Biochemist: The target is a site-specific integrase from Actinomycetes, or possibly one domain of it: MEERVQAFRVVLPSGTRYWTVVDADYVVVQEADRFLRETRLARGRAETTTKAYAEGVSLFLRWCEATGRDWKTAAREMGLFMLWLKWTPGRGGKRASVVVPGPGSKPVRQEIRVNKVVTAVRMFLLSAYKPTCTGGYT

The starting binder is a nanobody, numbered sequentially rather than by an antibody scheme: EVQLVESGGGLVQAGGSLRLFCAASGFTSSTYYTAWLRQAPGKRREWVALIYSDGPILYADSVKDRFTISRDNAKNTVSLQMNSLKPEDTAIYFCARTLSSGRRLWGQGTQVTVSS

Predicted complex (target, then binder):
């Protein structure tokens, strides 16, 4: 069993559920959780929308981890992420390599799935670039 | 090194209650959140509950309505009240704290054993 960044369903005291992202130690990834909680609560989106977004963000963070990238700067290389999404077979290793098969090979993920993942990641990155509390003075 | 210290574990019969405590030893860094996790023998670590420094609380589905996480700001402690305990709640319970720097601190764990 491989422990890795993954989507994880959580519940608020009110009973409202959403999906967040946890790392290999099952600890919540704060920036992803902030985005997913805002999506569910402030933007009023469905639990299933937060599931799709959490799954997409998890794939992005796995790609960053596998390739040694900082997710804060990796958005500049979204084309490489899309290639990784289409062509990385199996479980995807920690290596940065992208193996593009020869002509006639079928992608691991369909274009519709790739586009949904990219949309989720773009929404996450927009949320993550919003100003946080300056200096944390409370 | 700065560490979190858990306490309150023990042996209890099914249906009983325990309260766990997590206190910080010798540090004062900004905290994003404090969480409780658990790990039963031969099983992967499982997320249980978390409280953010600004107040929001989250639970795993398996413990919702049975467990309550709370914070005592005066004592800088976080506790987990566990009611209606079941044998499947048997595990080592860990307190974890994620700091604003991204650094993660762990306690050594406290054993909770629920007998049928």
């Amino acid at each position: 069993m491989e422990e890795r960044v993954q989507a994880f369903r959580v519940v608020l005291p009110s009973g409202t559920r959403y999906w967040t992202v946890v790392d290999a130690d099952y600890v919540v990834v704060q920036e992803a959780d902030r985005f997913l909680r805002e999506t569910r609560l402030a933007r009023g989106r469905a639990e299933t929308t937060t599931k799709a977004y959490a799954e997409g963000v998890s794939l992005f963070l796995r790609w960053c981890e596998a390739t040694g990238r900082d997710w804060k700067t990796a958005a500049r290389e979204m084309g490489l992420f899309m290639l990784w999404l289409k062509w990385t077979p199996g479980r995807g290793g920690k290596r940065a390599s992208v193996v593009v098969p020869g002509p006639g090979s079928k992608p691991v993920r369909q274009e519709i799935r790739v586009n949904k993942v990219v949309t989720a990641v773009r929404m996450f990155l927009l949320s993550a670039y919003k100003p946080t509390c300056t200096g944390g003075y409370t | 090194e700065v560490q979190l210290v858990e306490s309150g574990g023990g042996l209890v019969q099914a249906g009983g209650s325990l309260r766990l405590f997590c206190a910080a030893s010798g540090f004062t860094s900004s905290t994003y959140y404090t969480a409780w996790l658990r790990q039963a023998p031969g099983k992967r670590r499982e997320w249980v509950a978390l409280i953010y420094s600004d107040g929001p609380i989250l639970y795993a589905d398996s413990v919702k309505d049975r467990f309550t996480i709370s914070r005592d700001n005066a004592k800088n402690t976080v506790s987990l009240q566990m009611n209606s305990l079941k044998p499947e709640d048997t595990a080592i319970y860990f307190c974890a704290r994620t700091l604003s720097s991204g650094r993660r601190l762990w306690g050594q764990g406290t054993q909770v054993t629920v007998s049928s």

Where do they meet?

Structural biologist: Mainly along the target's strands, around Val10, Val11, Leu12, Val27 and Val28. Nearby lie its Pro13, the acidic Asp23 and Asp25, and the helical residues Gln30, Asp33 and Arg37. Every structure and effect here is a computed prediction, with no binding measurements behind it. Each step tests swaps in the binder against the incumbent, the best design so far.

Biochemist: Would valine in place of Thr98, in CDR3, be a gain or a loss for binding?

Structural biologist: A predicted gain, so it joins the incumbent. Threonine grazes the target's Val27, and valine grazes Gln30 as well. Trading a hydroxyl for a methyl may suit that nonpolar neighbor, though the contacts are faint.

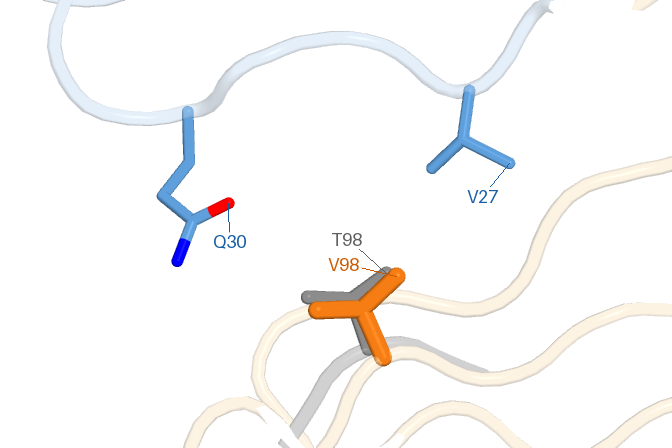
Valine (orange) in place of Thr98 (gray), with the target's Val27 and Gln30 in blue. The close-ups each come from a single predicted structure, whose polar contacts are dashed; only those that persist from model to model count as bonds in the text.

Biochemist: Could aspartate in place of Tyr52, asparagine in place of Asp54, valine in place of Leu58 and phenylalanine in place of Tyr59, all in CDR2, weaken the interaction?

Structural biologist: Yes, it likely weakens greatly, and no reliable complex emerges. In the incumbent, Tyr52 hydrogen-bonds to the target's Asp33, Leu58 nestles against its Val10, Leu12 and Tyr18, and Tyr59 pairs backbones with its Val11. Asp54 has no lasting contact. Charge repulsion at 52 or a shorter side chain at 58 could hurt, but neither is isolated.

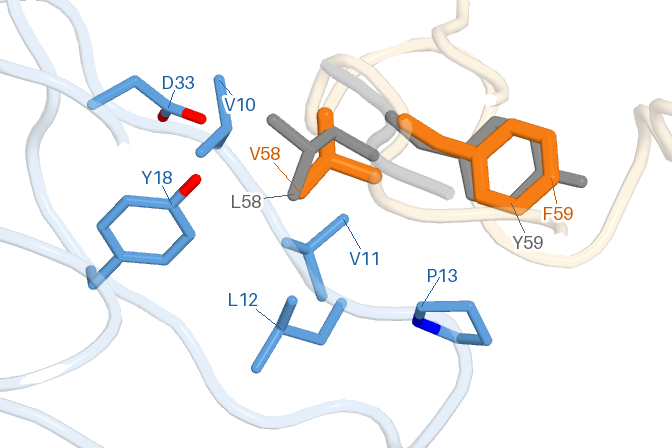
Valine in place of Leu58 and phenylalanine in place of Tyr59, near the target's Val10, Val11, Leu12 and Tyr18.

Biochemist: Is it bad news to combine leucine in place of Tyr52, leucine in place of Ile57, phenylalanine in place of Tyr59 and lysine in place of Arg104?

Structural biologist: Yes, very bad news for predicted binding, and the docking becomes uncertain. Leucine cannot make Tyr52's hydrogen bond. Ile57 normally touches the target's Pro13, while Arg104, in CDR3, forms salt bridges with its Asp23 and Asp25. Lysine keeps the charge but may span them less well. The blame cannot be apportioned.

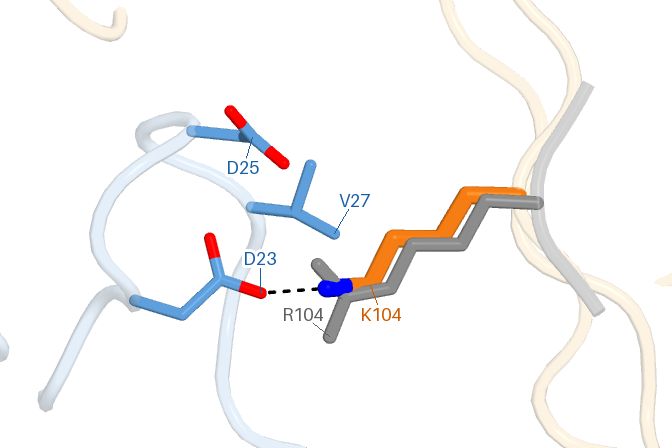
Lysine in place of Arg104, with the target's Asp23, Asp25 and Val27.

Biochemist: So if I introduce only methionine in place of Tyr59, does binding go down?

Structural biologist: Yes, it is predicted to drop sharply, with no dependable placement of the binder. Tyr59 bonds to the target's Val11 through its backbone, which methionine could also do, so the contacts don't explain this. Perhaps a ring helps hold that stretch in shape.

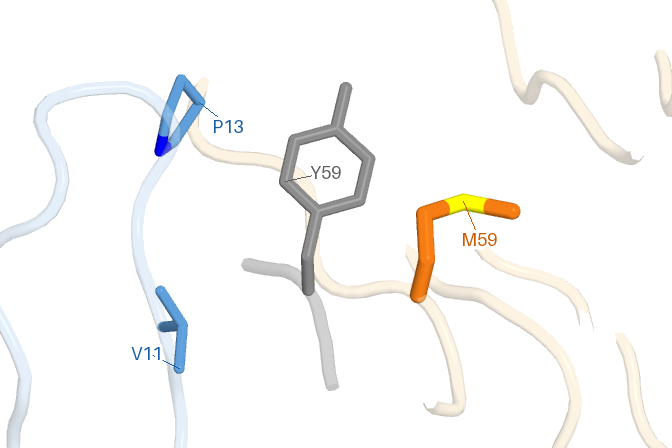
Methionine in place of Tyr59, near the target's Val11 and Pro13.

Biochemist: Would glutamate in place of Ile57, in CDR2, be a gain or a loss?

Structural biologist: A computed gain, and it is carried forward. Both side chains rest against the target's Pro13. The binder's Pro56 now reaches the target's Leu12, while its Asp61 loses a close contact with the target's Arg17. No salt bridge appears for the glutamate, so the cause is unclear.

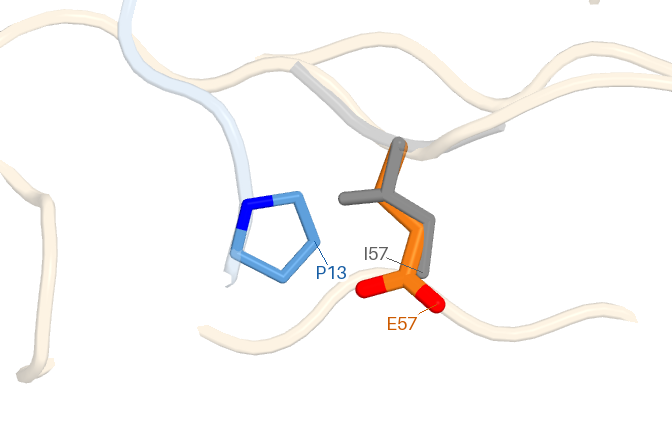
Glutamate in place of Ile57, beside the target's Pro13.

Biochemist: Could tryptophan in place of Tyr33, in CDR1, weaken the interaction?

Structural biologist: Yes, it is expected to weaken considerably. Tyrosine lies against the target's Val28 and Gln30 and hydrogen-bonds to the Val28 backbone. Tryptophan gives all that up and meets Val27 instead, suggesting that its double ring is too bulky to sit the same way.

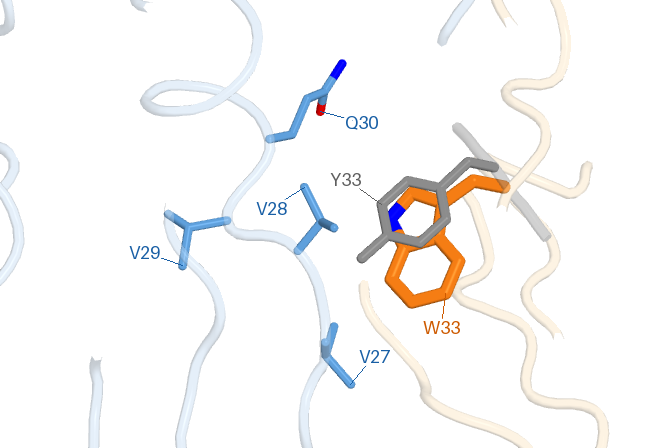
Tryptophan in place of Tyr33, with the target's Val27, Val28 and Gln30.

Biochemist: Is arginine in place of Ser100, in CDR3, bad news?

Structural biologist: No, neither good nor bad in the prediction, so the incumbent stays. Neither residue makes lasting contact with the target, and the added charge apparently finds no partner.

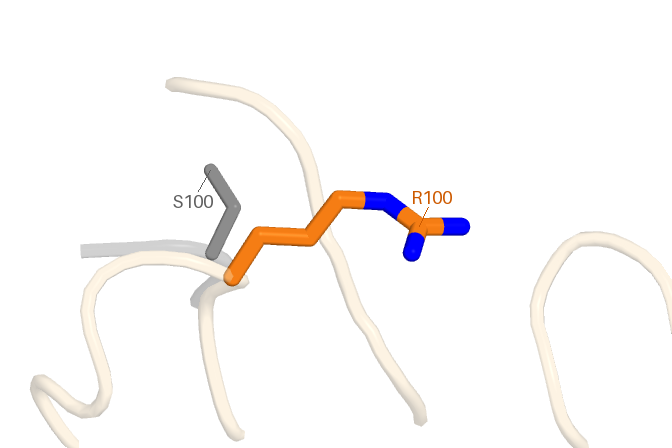
Arginine in place of Ser100, with no target residue close enough to draw.

Biochemist: If I introduce aspartate in place of Arg104, does binding go down?

Structural biologist: Yes, modelled binding falls steeply, and no trustworthy arrangement remains. Arginine forms a salt bridge with the target's Asp23 and leans on its Val27. Aspartate is shorter and brings negative charge to an acidic patch, probably turning attraction into repulsion.

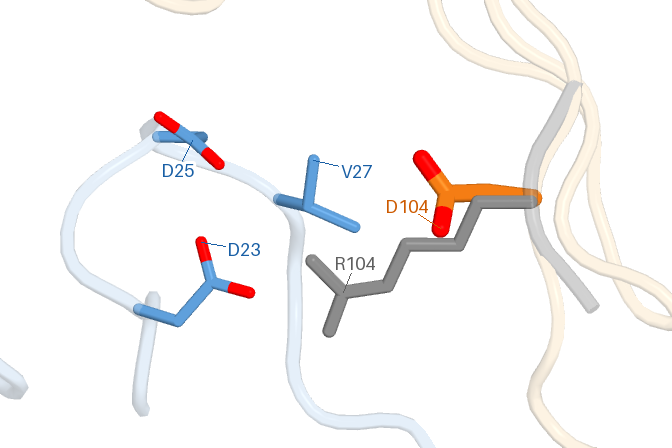
Aspartate in place of Arg104, overlaid on the earlier design's pose, near the target's Asp23, Asp25 and Val27.

Biochemist: Take phenylalanine in place of Tyr33, methionine in place of Leu50, arginine in place of Tyr59 and isoleucine in place of Arg104. Gain or loss?

Structural biologist: A large predicted loss, leaving the binder's position unresolved. The set removes Tyr33's hydroxyl and alters Leu50, both beside the target's Val28. It also removes the ring at 59 and the positive charge at 104. Those two losses echo earlier single swaps, making them suspects only.

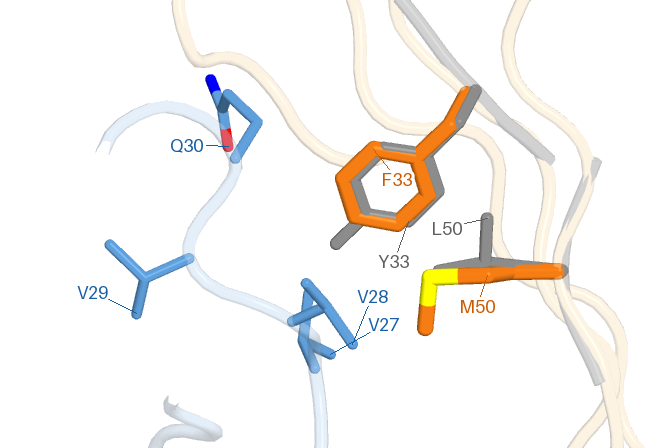
Phenylalanine in place of Tyr33 and methionine in place of Leu50, overlaid on the earlier design's pose, near the target's Val27, Val28 and Gln30.

Biochemist: Could aspartate in place of Glu57 weaken the interaction?

Structural biologist: Unlikely; it should stay similar, and the incumbent keeps glutamate. The shorter aspartate only brushes the target's Val11, Leu12 and Pro13. Since it does about as well, charge or polarity may matter more than close contact with Pro13.

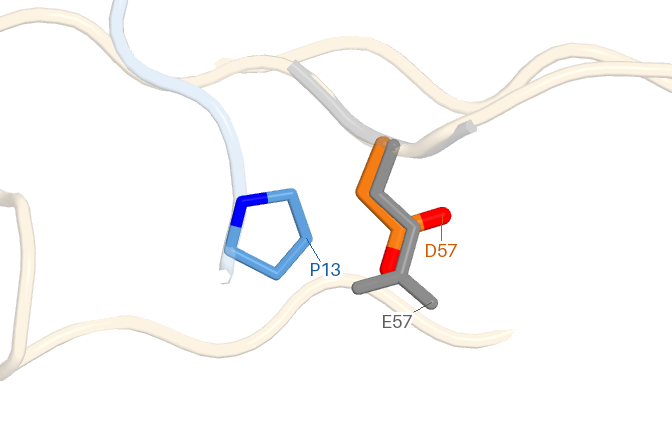
Aspartate in place of Glu57, beside the target's Pro13.

Biochemist: Is proline in place of Glu57 bad news?

Structural biologist: Yes, the prediction is far worse. Proline still touches the target's Pro13, and the binder's Asp61 regains its contact with the target's Arg17, but the binder's Pro56 leaves the target's Arg37. Besides removing the charge, consecutive prolines may constrain CDR2 awkwardly.

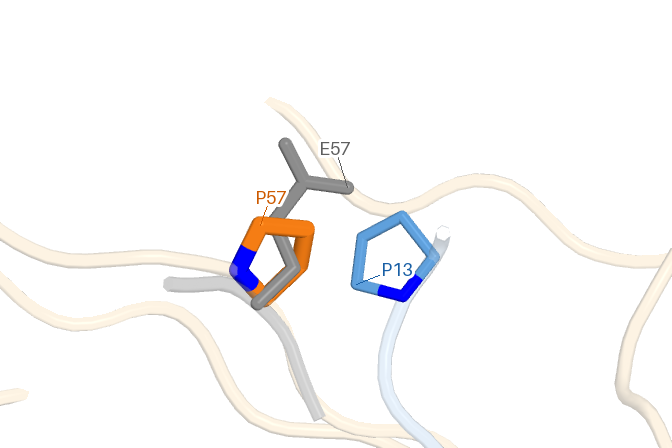
Proline in place of Glu57, next to the target's Pro13.

Biochemist: If I introduce lysine in place of Tyr33, aspartate in place of Pro56, tyrosine in place of Leu58 and phenylalanine in place of Tyr59, does binding go down?

Structural biologist: Yes, predicted binding plunges, with no convincing complex. Charged residues replace the ring beside the target's Val28 and the proline against its Leu12 and Arg37. Tyrosine might also crowd Leu58's nonpolar niche. These effects cannot be separated.

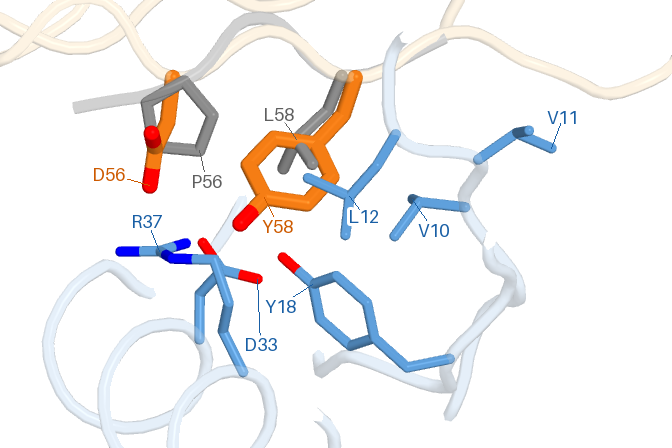
Tyrosine in place of Leu58 and aspartate in place of Pro56, overlaid on the earlier design's pose, near the target's Val10, Leu12, Tyr18 and Arg37.

Biochemist: Would alanine in place of Glu57 be a gain or a loss?

Structural biologist: A loss in the model. Glutamate's contact with the target's Pro13 gives way to light touches on Val11, Leu12 and Pro13. Aspartate touches just as lightly without the penalty, which suggests the acidic group itself helps.

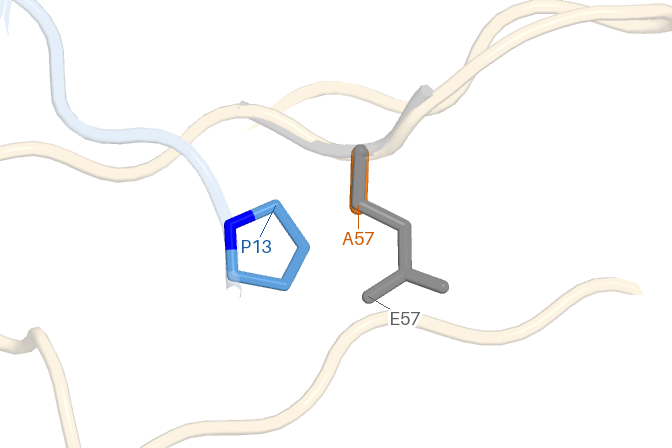
Alanine in place of Glu57, near the target's Pro13.

Biochemist: Could serine in place of Tyr32, phenylalanine in place of Tyr33, leucine in place of Pro56 and phenylalanine in place of Tyr59 weaken the interaction?

Structural biologist: Unlikely; they should strengthen it, and all enter the incumbent. In CDR1, Ser32 hydrogen-bonds to the target's Gln30, which tyrosine merely leaned on. Phe33 loses the hydrogen bond to the target's Val28 but covers Val27 along with Val28 and Gln30. Leu56 keeps the target's Arg37 and releases Leu12, while Phe59 preserves the backbone pairing. The binder's Tyr52 and Asp61 also pick up the target's Gln30 and Val11, respectively. No single swap earns the credit, but both phenylalanines are evidently acceptable here, despite appearing in earlier losing sets.

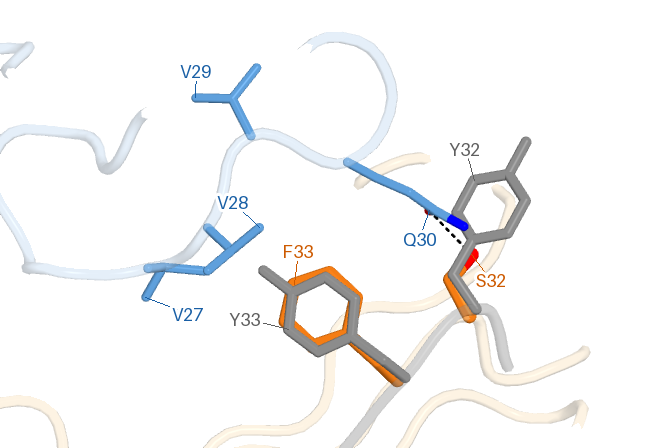
Phenylalanine in place of Tyr33 and serine in place of Tyr32, with the target's Val27, Val28 and Gln30.

Biochemist: Is it bad news to have tyrosine in place of Phe33, isoleucine in place of Leu50, isoleucine in place of Leu56 and tryptophan in place of Phe59?

Structural biologist: Yes, predicted binding weakens, so the incumbent stands. Tyr33 regains its hydrogen bond to the target's Val28 backbone but loses nonpolar contact with Val27 and Val28. Ile50 and Ile56 still meet the target's Val28 and Arg37, respectively, and Trp59 adds contact with its Val11 to the backbone pairing. The trade at 33 may be unfavorable, but it isn't isolated.

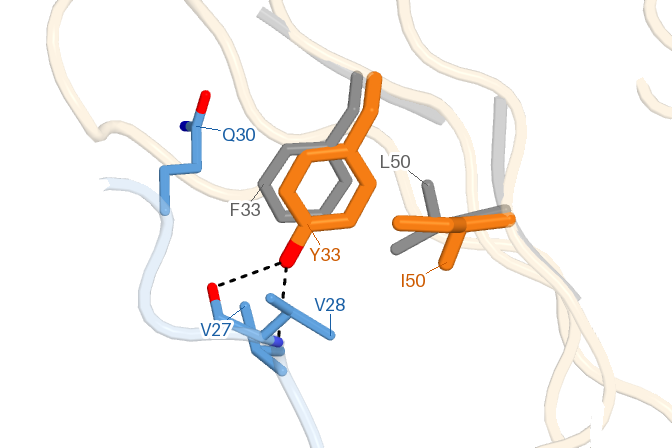
Tyrosine in place of Phe33 and isoleucine in place of Leu50, with the target's Val27, Val28 and Gln30.

Biochemist: Which design is best overall?

Structural biologist: The one carrying Ser32, Phe33, Leu56, Glu57, Phe59 and Val98, whose confidently modelled interface is predicted to be far better than the start: EVQLVESGGGLVQAGGSLRLFCAASGFTSSTSFTAWLRQAPGKRREWVALIYSDGLELFADSVKDRFTISRDNAKNTVSLQMNSLKPEDTAIYFCARVLSSGRRLWGQGTQVTVSS

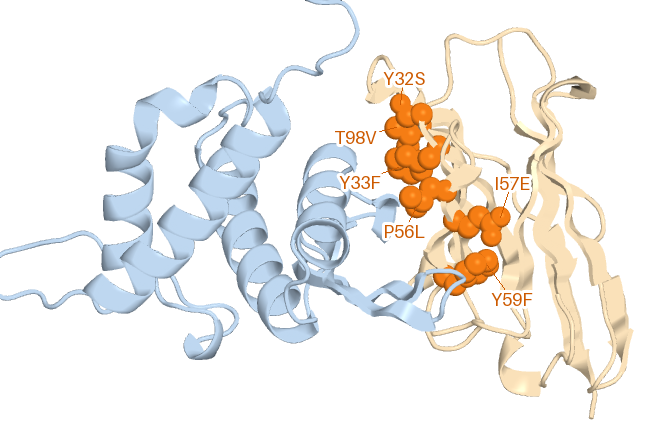
The whole final complex, with the target pale blue, the binder pale orange and side chains that differ from the start as orange spheres.

Biochemist: What does this target want from a binder?

Structural biologist: The predictions favor nonpolar cover for its strands: a single aromatic ring at binder position 33 and leucine at 50 by the target's Val28, leucine at 58 by its Val10, Leu12 and Tyr18, and valine at 98 near its Val27. They also favor an acidic residue at 57, tyrosine or phenylalanine at 59, where the backbone pairs with the target's Val11, and arginine at 104, facing its Asp23 and Asp25.

In the best model, the binder's Ser32 and Tyr52 hydrogen-bond to the target's Gln30 and Asp33, and its Leu56 meets the target's Arg37. Framework residues contribute too, though no step varies them. The binder's Trp47 and Trp106 lie against the target, its Lys64 bonds to the target's Pro13 backbone, its Asp61 pairs with the target's Arg9 and Arg17, and its Arg44 with the target's Glu3.

The predictions argue against tryptophan at 33, proline or alanine at 57, methionine at 59 and aspartate at 104.